Nanobody variants against dynein light chain roadblock

The target was dynein light chain roadblock from Rhabditida: MDVEETVKRMQSQKGVTGVVIMDSLGRAIRSTLNDEETVKHTSLLRQLCDKAKSVTKELDSSNDVHFLRLKTSKNEIMVAPDRDYMVVVIYDKSS

The starting nanobody, numbered sequentially like the target, was: QWQLVESGGGLVQAGGSLRLSCTASGFTISDYAMAWYRQTAGNEREWVAFIETDGHANYAKSVKGRFTISRDNAKNTVYLQMNSLKPEDTAVYYCATGDGILLLLGRGDYWGQGTPVTVSS

Predicted complex (target, then binder):
Amino acid sequence: MDVEETVKRMQSQKGVTGVVIMDSLGRAIRSTLNDEETVKHTSLLRQLCDKAKSVTKELDSSNDVHFLRLKTSKNEIMVAPDRDYMVVVIYDKSS
Amino acid sequence: QWQLVESGGGLVQAGGSLRLSCTASGFTISDYAMAWYRQTAGNEREWVAFIETDGHANYAKSVKGRFTISRDNAKNTVYLQMNSLKPEDTAVYYCATGDGILLLLGRGDYWGQGTPVTVSS
């Protein structure tokens, strides 16, 4: 994966306010957020994604999570596993 | 059901131009972001260009200034105008659509069959 190109591509999208790429150990490889927000996002969203995978497997053991999309009162947060990485994209839904 | 069909590829000399077309059927492109990707043998598909529903476009660094993506919603067609072609642009070019964020991650819902482009030196 070209991490720098991926971040630039996501950031160029209208409405995107943050991009975080983390590895399989939960470490941020690249982030457009400040350090505090990066740690908060990686920690919480990894836990959420792990729980979503667990729930999916309990409901149907032959199934798996392709992505999560959280639509909040202020924004949307996409969490997408990509092989050995997890991509987080935060964007403003006002558009 | 939903289909994307690319055309316009071929053999061209370095410095030349080509215009690729991607025509959709089964859905109306006016509601969807569209993208062009390209692929050489043994490599992952590489993002080339992206166009939003409102016509806002973005380009990979390697093609910015040389390629232009556009949409014609009346013809249900997306174009890629490729100018100042280089041998490095040789690839199979694919058109794709889907959720805009997922599309930019290379996870398009629908892909065309591809149109080959060869740029000779």

All structures and binding effects described here were computed, and none is an experimental measurement.

Step 1. Changing the binder's arginine 107 to phenylalanine, in CDR3, was predicted to be harmless but no improvement, so the starting design remained the template. Arg107 had hydrogen-bonded to the backbone of the target's His66 and Pro81, whereas the ring lay against His66 and Phe67. Framework Lys61 also gained a backbone hydrogen bond to the target's Glu5. The new contacts may have roughly repaid the lost ones.

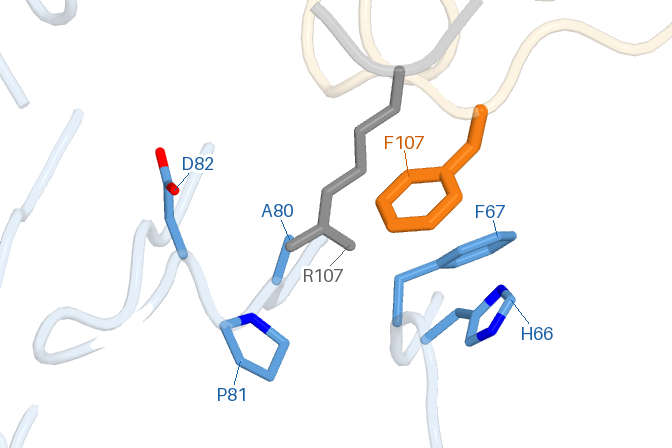
Arginine 107 (gray) to phenylalanine (orange), with the target's His66, Phe67 and Pro81 in blue. Dashes in these pictures mark polar contacts in a single prediction; a bond that most other predictions lack is treated as absent in the text.

Step 2. The replacement of arginine 107 to glutamine scored below the template. The variant could not be placed reliably on the target. Glutamine is shorter than arginine and has no ring, so perhaps it could neither reach both backbone sites nor pack as phenylalanine had.

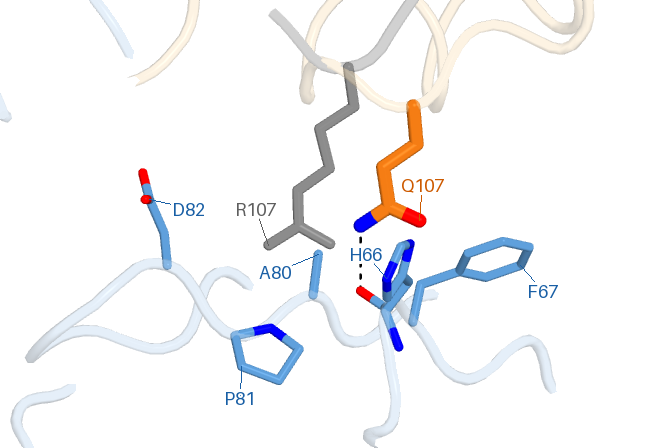
Arginine 107 to glutamine, beside the target's His66, Pro81 and Asp82.

Step 3. Taking CDR3 aspartate 99 to tryptophan was predicted to be harmful. Asp99 had formed a salt bridge with the target's Arg69, and the variant had no trustworthy binding geometry. The indole removed that charge pair and may have been too bulky to offer anything in return.

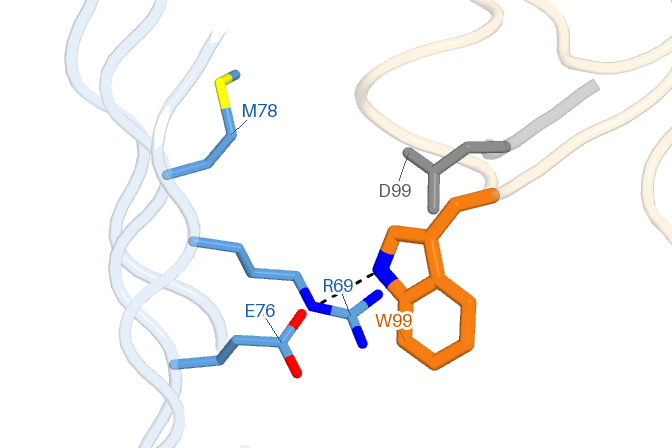
Aspartate 99 to tryptophan, near the target's Arg69, Glu76 and Met78.

Step 4. With CDR3 leucine 104 changed to tyrosine, predicted binding was weaker. Leu104 had rested against the target's Arg9, Met10 and Gln13, with a backbone hydrogen bond to Arg9. No dependable complex emerged for tyrosine, whose long, rigid ring may not have fitted against this largely helical stretch.

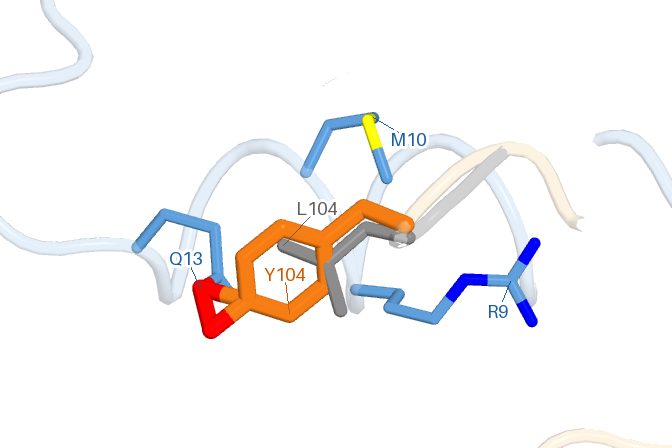
Leucine 104 to tyrosine, with the target's Arg9, Met10 and Gln13.

Step 5. Next along CDR3, leucine 105 to isoleucine underperformed in silico. Leu105 had made hydrophobic contact with the target's Met10 and Val87, while the variant's placement was uncertain. The two side chains are isomers, so shape was the likely cause: isoleucine branches right beside the backbone.

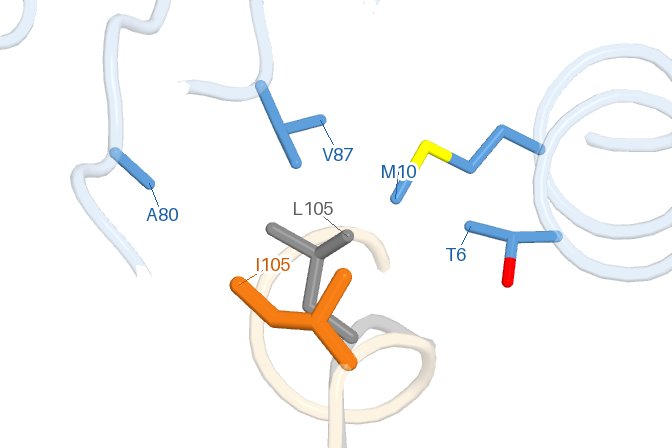
Leucine 105 to isoleucine, near the target's Met10 and Val87.

Step 6. Changing leucine 105 to methionine scored level with the template and was not kept. Methionine preserved the contacts with the target's Met10 and Val87 and reached Ala80, while the binder's Ile101 picked up the target's Gln13. A flexible, unbranched hydrophobic chain apparently fitted, although the extra contacts brought no predicted gain.

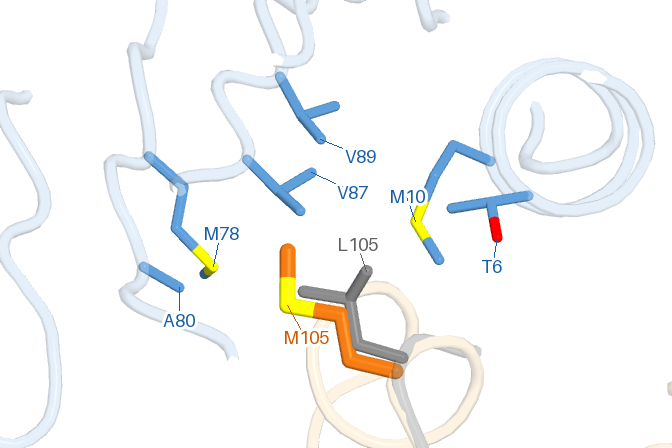
Leucine 105 to methionine, among the target's Met10, Ala80 and Val87.

Step 7. In CDR2, glutamate 52 to lysine left predicted binding about unchanged, and the template stood. Glu52 had hydrogen-bonded to the target's Gln13, whereas lysine only grazed Gln13 and Lys14. The binder's Asp54 also lost its salt bridge to that Lys14. Tolerance of a charge reversal suggested that these polar contacts contributed little on balance.

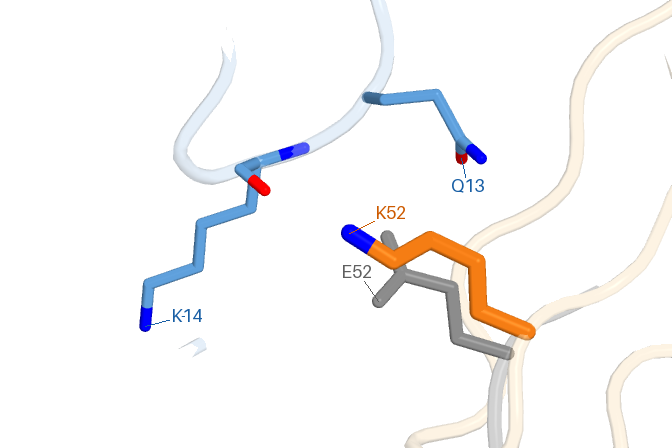
Glutamate 52 to lysine, beside the target's Gln13 and Lys14.

Step 8. The variant carrying leucine 104 to tryptophan was expected to be a weaker binder. Leucine's fit against the target's Arg9, Met10 and Gln13 gave way to a poorly defined complex. Together with tyrosine, this suggested that the site had little room for a large aromatic.

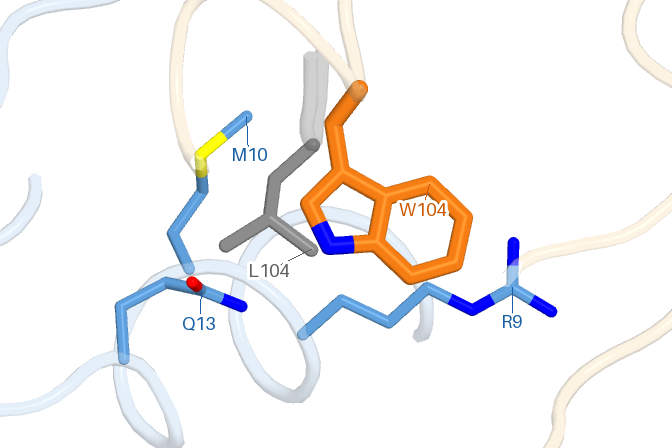
Leucine 104 to tryptophan, with the target's Arg9, Met10 and Gln13.

Step 9. Shortening glutamate 52 to aspartate outperformed the template in silico, and this variant became the new template. The hydrogen bond to the target's Gln13 disappeared, Asp52 made no persistent contact, and the binder's Ile101 lost touch with the target's Tyr91. The contacts did not explain the gain, although a shorter acid might have spared the cost of burying a charge.

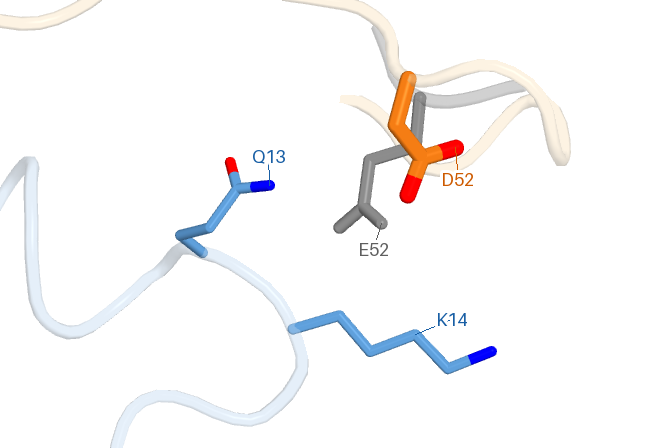
Glutamate 52 to aspartate, beside the target's Gln13 and Lys14.

Step 10. Changing aspartate 99 to proline was predicted to be helpful, and the replacement joined Asp52 in the template. The salt bridge to the target's Arg69 was exchanged for packing against Phe67. The binder's His56 now met the target's Lys14, and its Ile101 reached the target's Ala80 and Val87, although its Leu102 left the target's Met78. Unlike tryptophan, compact proline may have stiffened CDR3 in a shape suited to this hydrophobic surface.

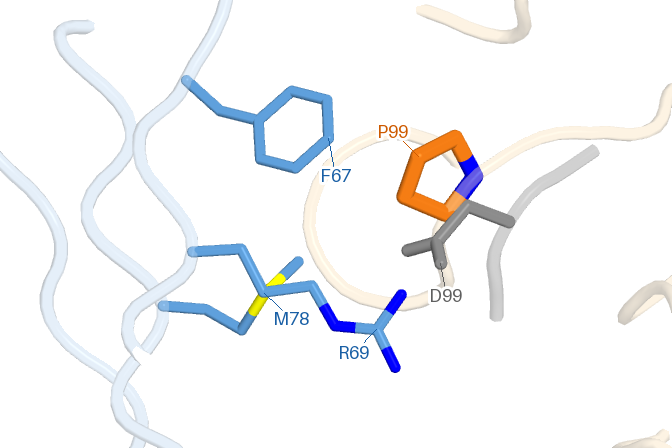
Aspartate 99 to proline, near the target's Phe67, Arg69 and Met78.

Step 11. The CDR3 replacement of leucine 102 to glycine scored far below the template. Leucine had leaned on the target's Phe67, which glycine scarcely reached, and the nanobody shifted. Its Ile101 and Arg107 found new contacts, but its Asp54, His56 and Asn58 lost interactions with the target's Lys14 and Ser12. Removing the side chain probably both uncovered Phe67 and loosened the loop.

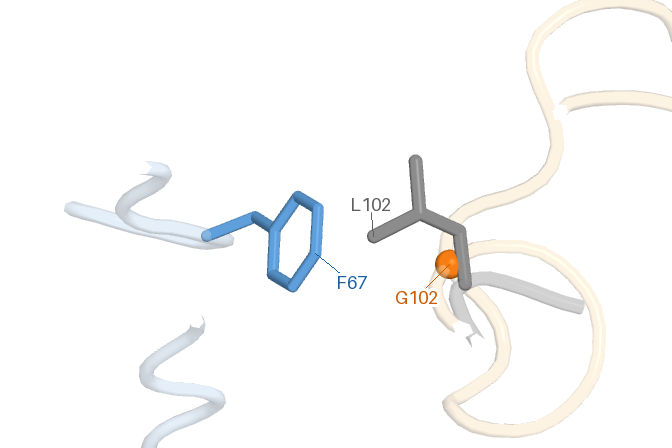
Leucine 102 to glycine near the target's Phe67, with the old binder superposed on the new pose.

Step 12. With CDR3 isoleucine 101 changed to leucine, predicted binding was much weaker. Ile101 had nestled among the target's Met10, Met78, Ala80, Val87 and Val89. Leucine traded Ala80 and Val87 for Gln13 and Tyr91. The binder's Leu102 regained the target's Met78, but CDR2 lost hydrogen bonds to the target's Ser12 and packing against Lys14. Moving one branch seemed enough to disturb the wider fit.

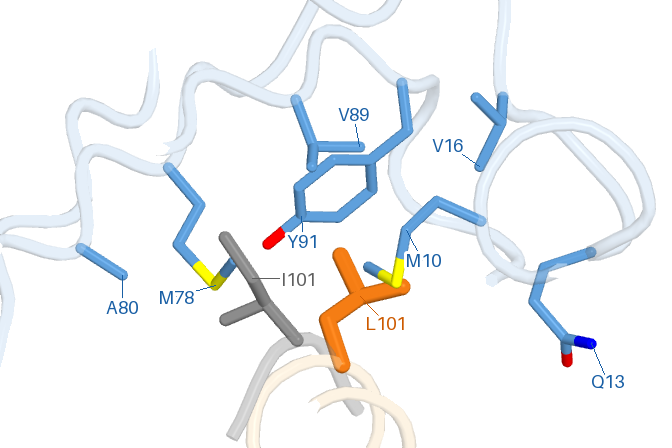
Isoleucine 101 to leucine, among the target's Met10, Gln13, Met78, Val89 and Tyr91.

Step 13. Taking leucine 104 to threonine was predicted to be very harmful. Threonine still touched the target's Arg9 and Met10 and hydrogen-bonded to Gln13, but the backbone bond to Arg9 was gone. The binder's Pro99 and Gly100 gained contacts, while its His56 and Asn58 lost contacts with the target's Lys14 and Ser12. A small polar residue probably covered too little of the surface that leucine had buried.

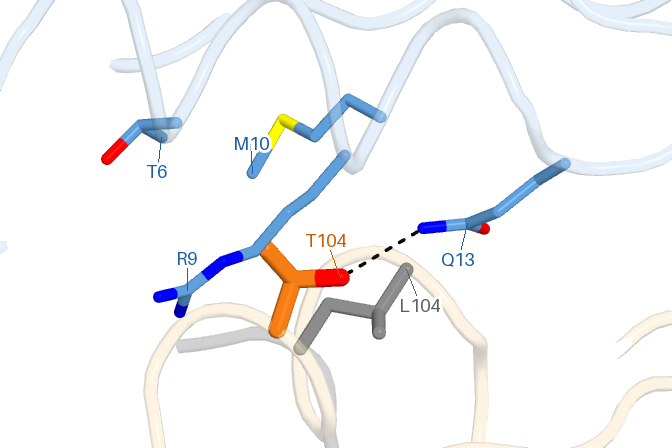
Leucine 104 to threonine, with the target's Arg9, Met10 and Gln13.

Step 14. In CDR2, asparagine 58 to arginine underperformed badly in silico. Asn58 had sat against the target's Ser12, hydrogen-bonding to both its backbone and its side chain. Arginine yielded no credible complex, plausibly because a long, charged chain could not reproduce that close polar fit.

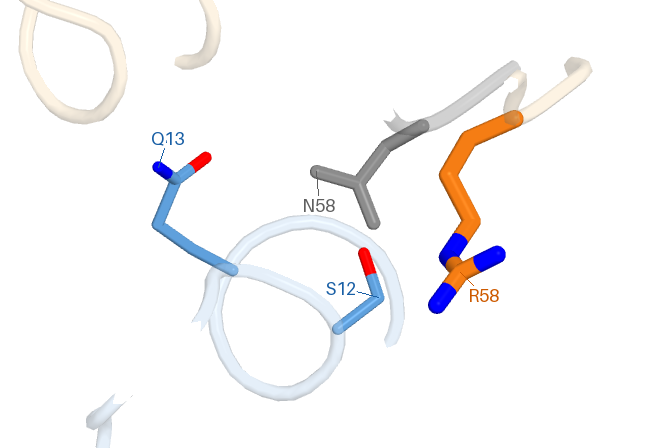
Asparagine 58 to arginine, beside the target's Ser12 and Gln13.

Step 15. The variant with arginine 107 changed to lysine was expected to be a far weaker binder. In this template, Arg107 formed a salt bridge with the target's Asp82 besides bonding to the His66 and Pro81 backbone. Lysine left the binding mode unresolved. Charge alone seemed insufficient, since a single amine cannot span several acceptors as a guanidinium group can.

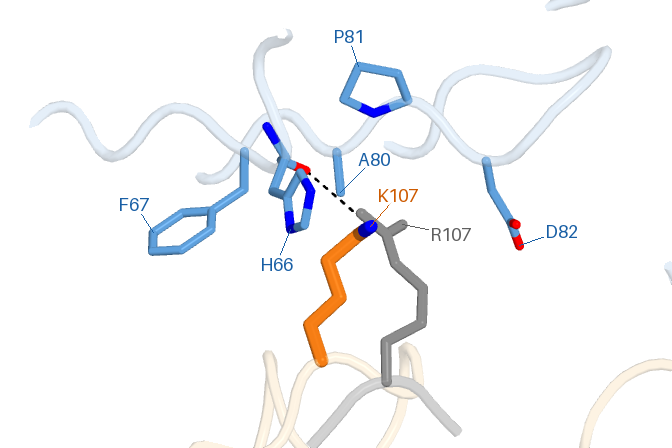
Arginine 107 to lysine, near the target's His66, Pro81 and Asp82.

Step 16. Leucine 105 to isoleucine, now on the template carrying Asp52 and Pro99, scored far below it. Leu105 had touched the target's Met10, Asp82 and Val87, and isoleucine again gave no reliable arrangement. The same direction in two backgrounds strengthened the case against branching beside the backbone here.

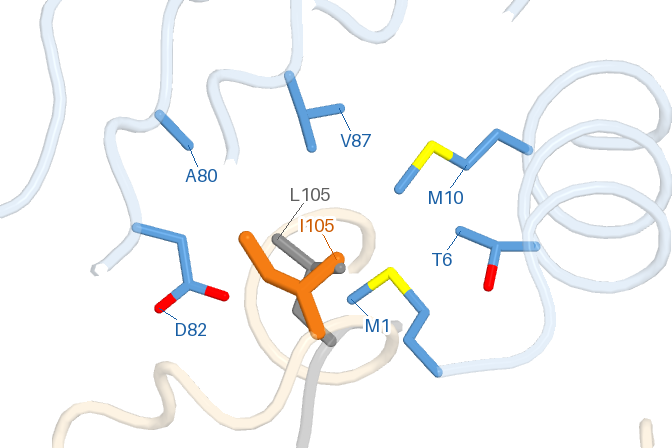
Leucine 105 to isoleucine, with the target's Met10, Asp82 and Val87.

Step 17. With CDR3 glycine 100 changed to asparagine, predicted binding was stronger, and the variant became the template. Glycine had only brushed the target's Gln13, whereas asparagine hydrogen-bonded to it. The amide presumably helped by supplying a polar partner without displacing other contacts.

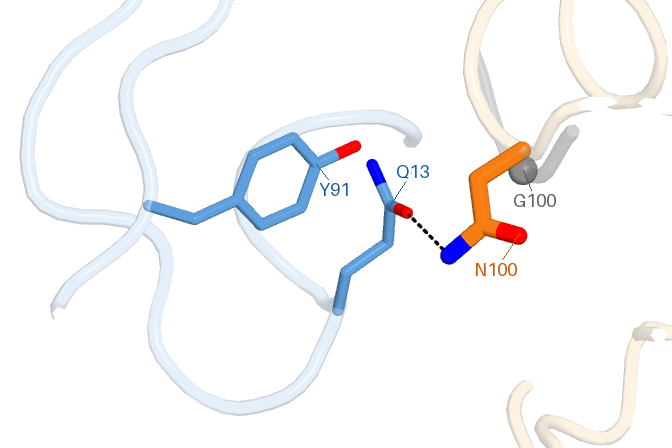
Glycine 100 to asparagine, near the target's Gln13 and Tyr91.

Step 18. Isoleucine 101 to leucine, repeated with Asn100 present, underperformed in silico. Leucine kept most of the hydrophobic contacts, exchanging the target's Val89 for Val79. However, the binder's Asn100 lost its bond to the target's Gln13, and its Leu102 parted from the target's His66. Isoleucine's shape again appeared to matter for positioning other binder residues.

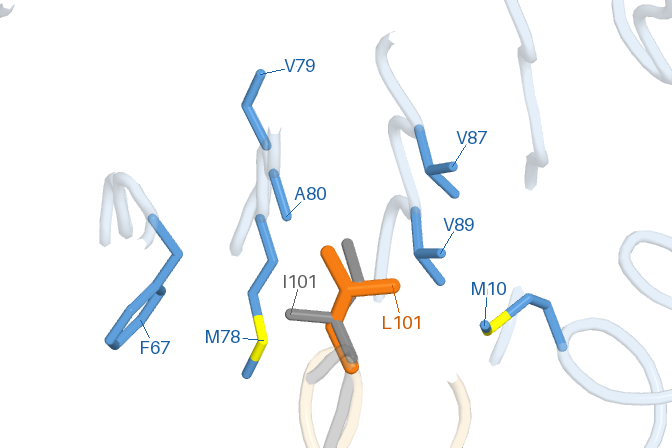
Isoleucine 101 to leucine, among the target's Met10, Met78, Val79 and Val89.

Step 19. Changing leucine 105 to proline was predicted to be strongly harmful. Leucine had lain against the target's Met10 and Val87, and the variant found no convincing placement. Proline's short ring probably could not fill that space, and it may also have bent the loop unfavorably.

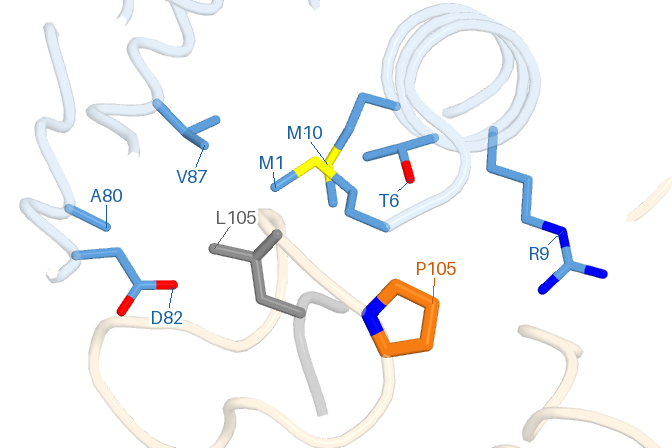
Leucine 105 to proline, near the target's Met10 and Val87.

The best design was the template from step 17, which combined glutamate 52 to aspartate, aspartate 99 to proline and glycine 100 to asparagine. It was expected to be a much stronger binder than the start, and its interface was modelled with confidence.

Its sequence was: QWQLVESGGGLVQAGGSLRLSCTASGFTISDYAMAWYRQTAGNEREWVAFIDTDGHANYAKSVKGRFTISRDNAKNTVYLQMNSLKPEDTAVYYCATGPNILLLLGRGDYWGQGTPVTVSS

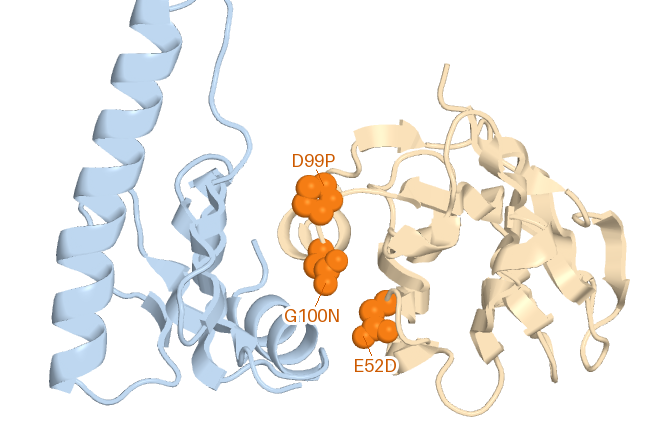
The final complex, with the target pale blue, the binder pale orange and the side chains that differ from the start as orange spheres.

The predictions favored a hydrophobic CDR3 of closely matched shape. The binder's Ile101 covered the target's Met10 and strand residues Met78, Ala80, Val87 and Val89. Its Leu102 covered the target's His66 and Phe67, its Leu104 the target's Arg9, Met10 and Gln13, and its Leu105 the target's Met10 and Val87, where methionine was also tolerated. Proline was preferred at binder position 99, against the target's Phe67.

Around this core, the predictions favored short amides, with Asn58 facing the target's Ser12 and Asn100 facing its Gln13, and aspartate at position 52. Arg107 tied the binder to the target's His66, Pro81 and Asp82, although phenylalanine matched it in the starting design. The binder's Trp47, Asp54 and His56 also made contacts but were never varied. The choices to avoid were tryptophan at 99, leucine at 101, glycine at 102, large aromatics or threonine at 104, isoleucine or proline at 105, glutamine or lysine at 107, and arginine at 58.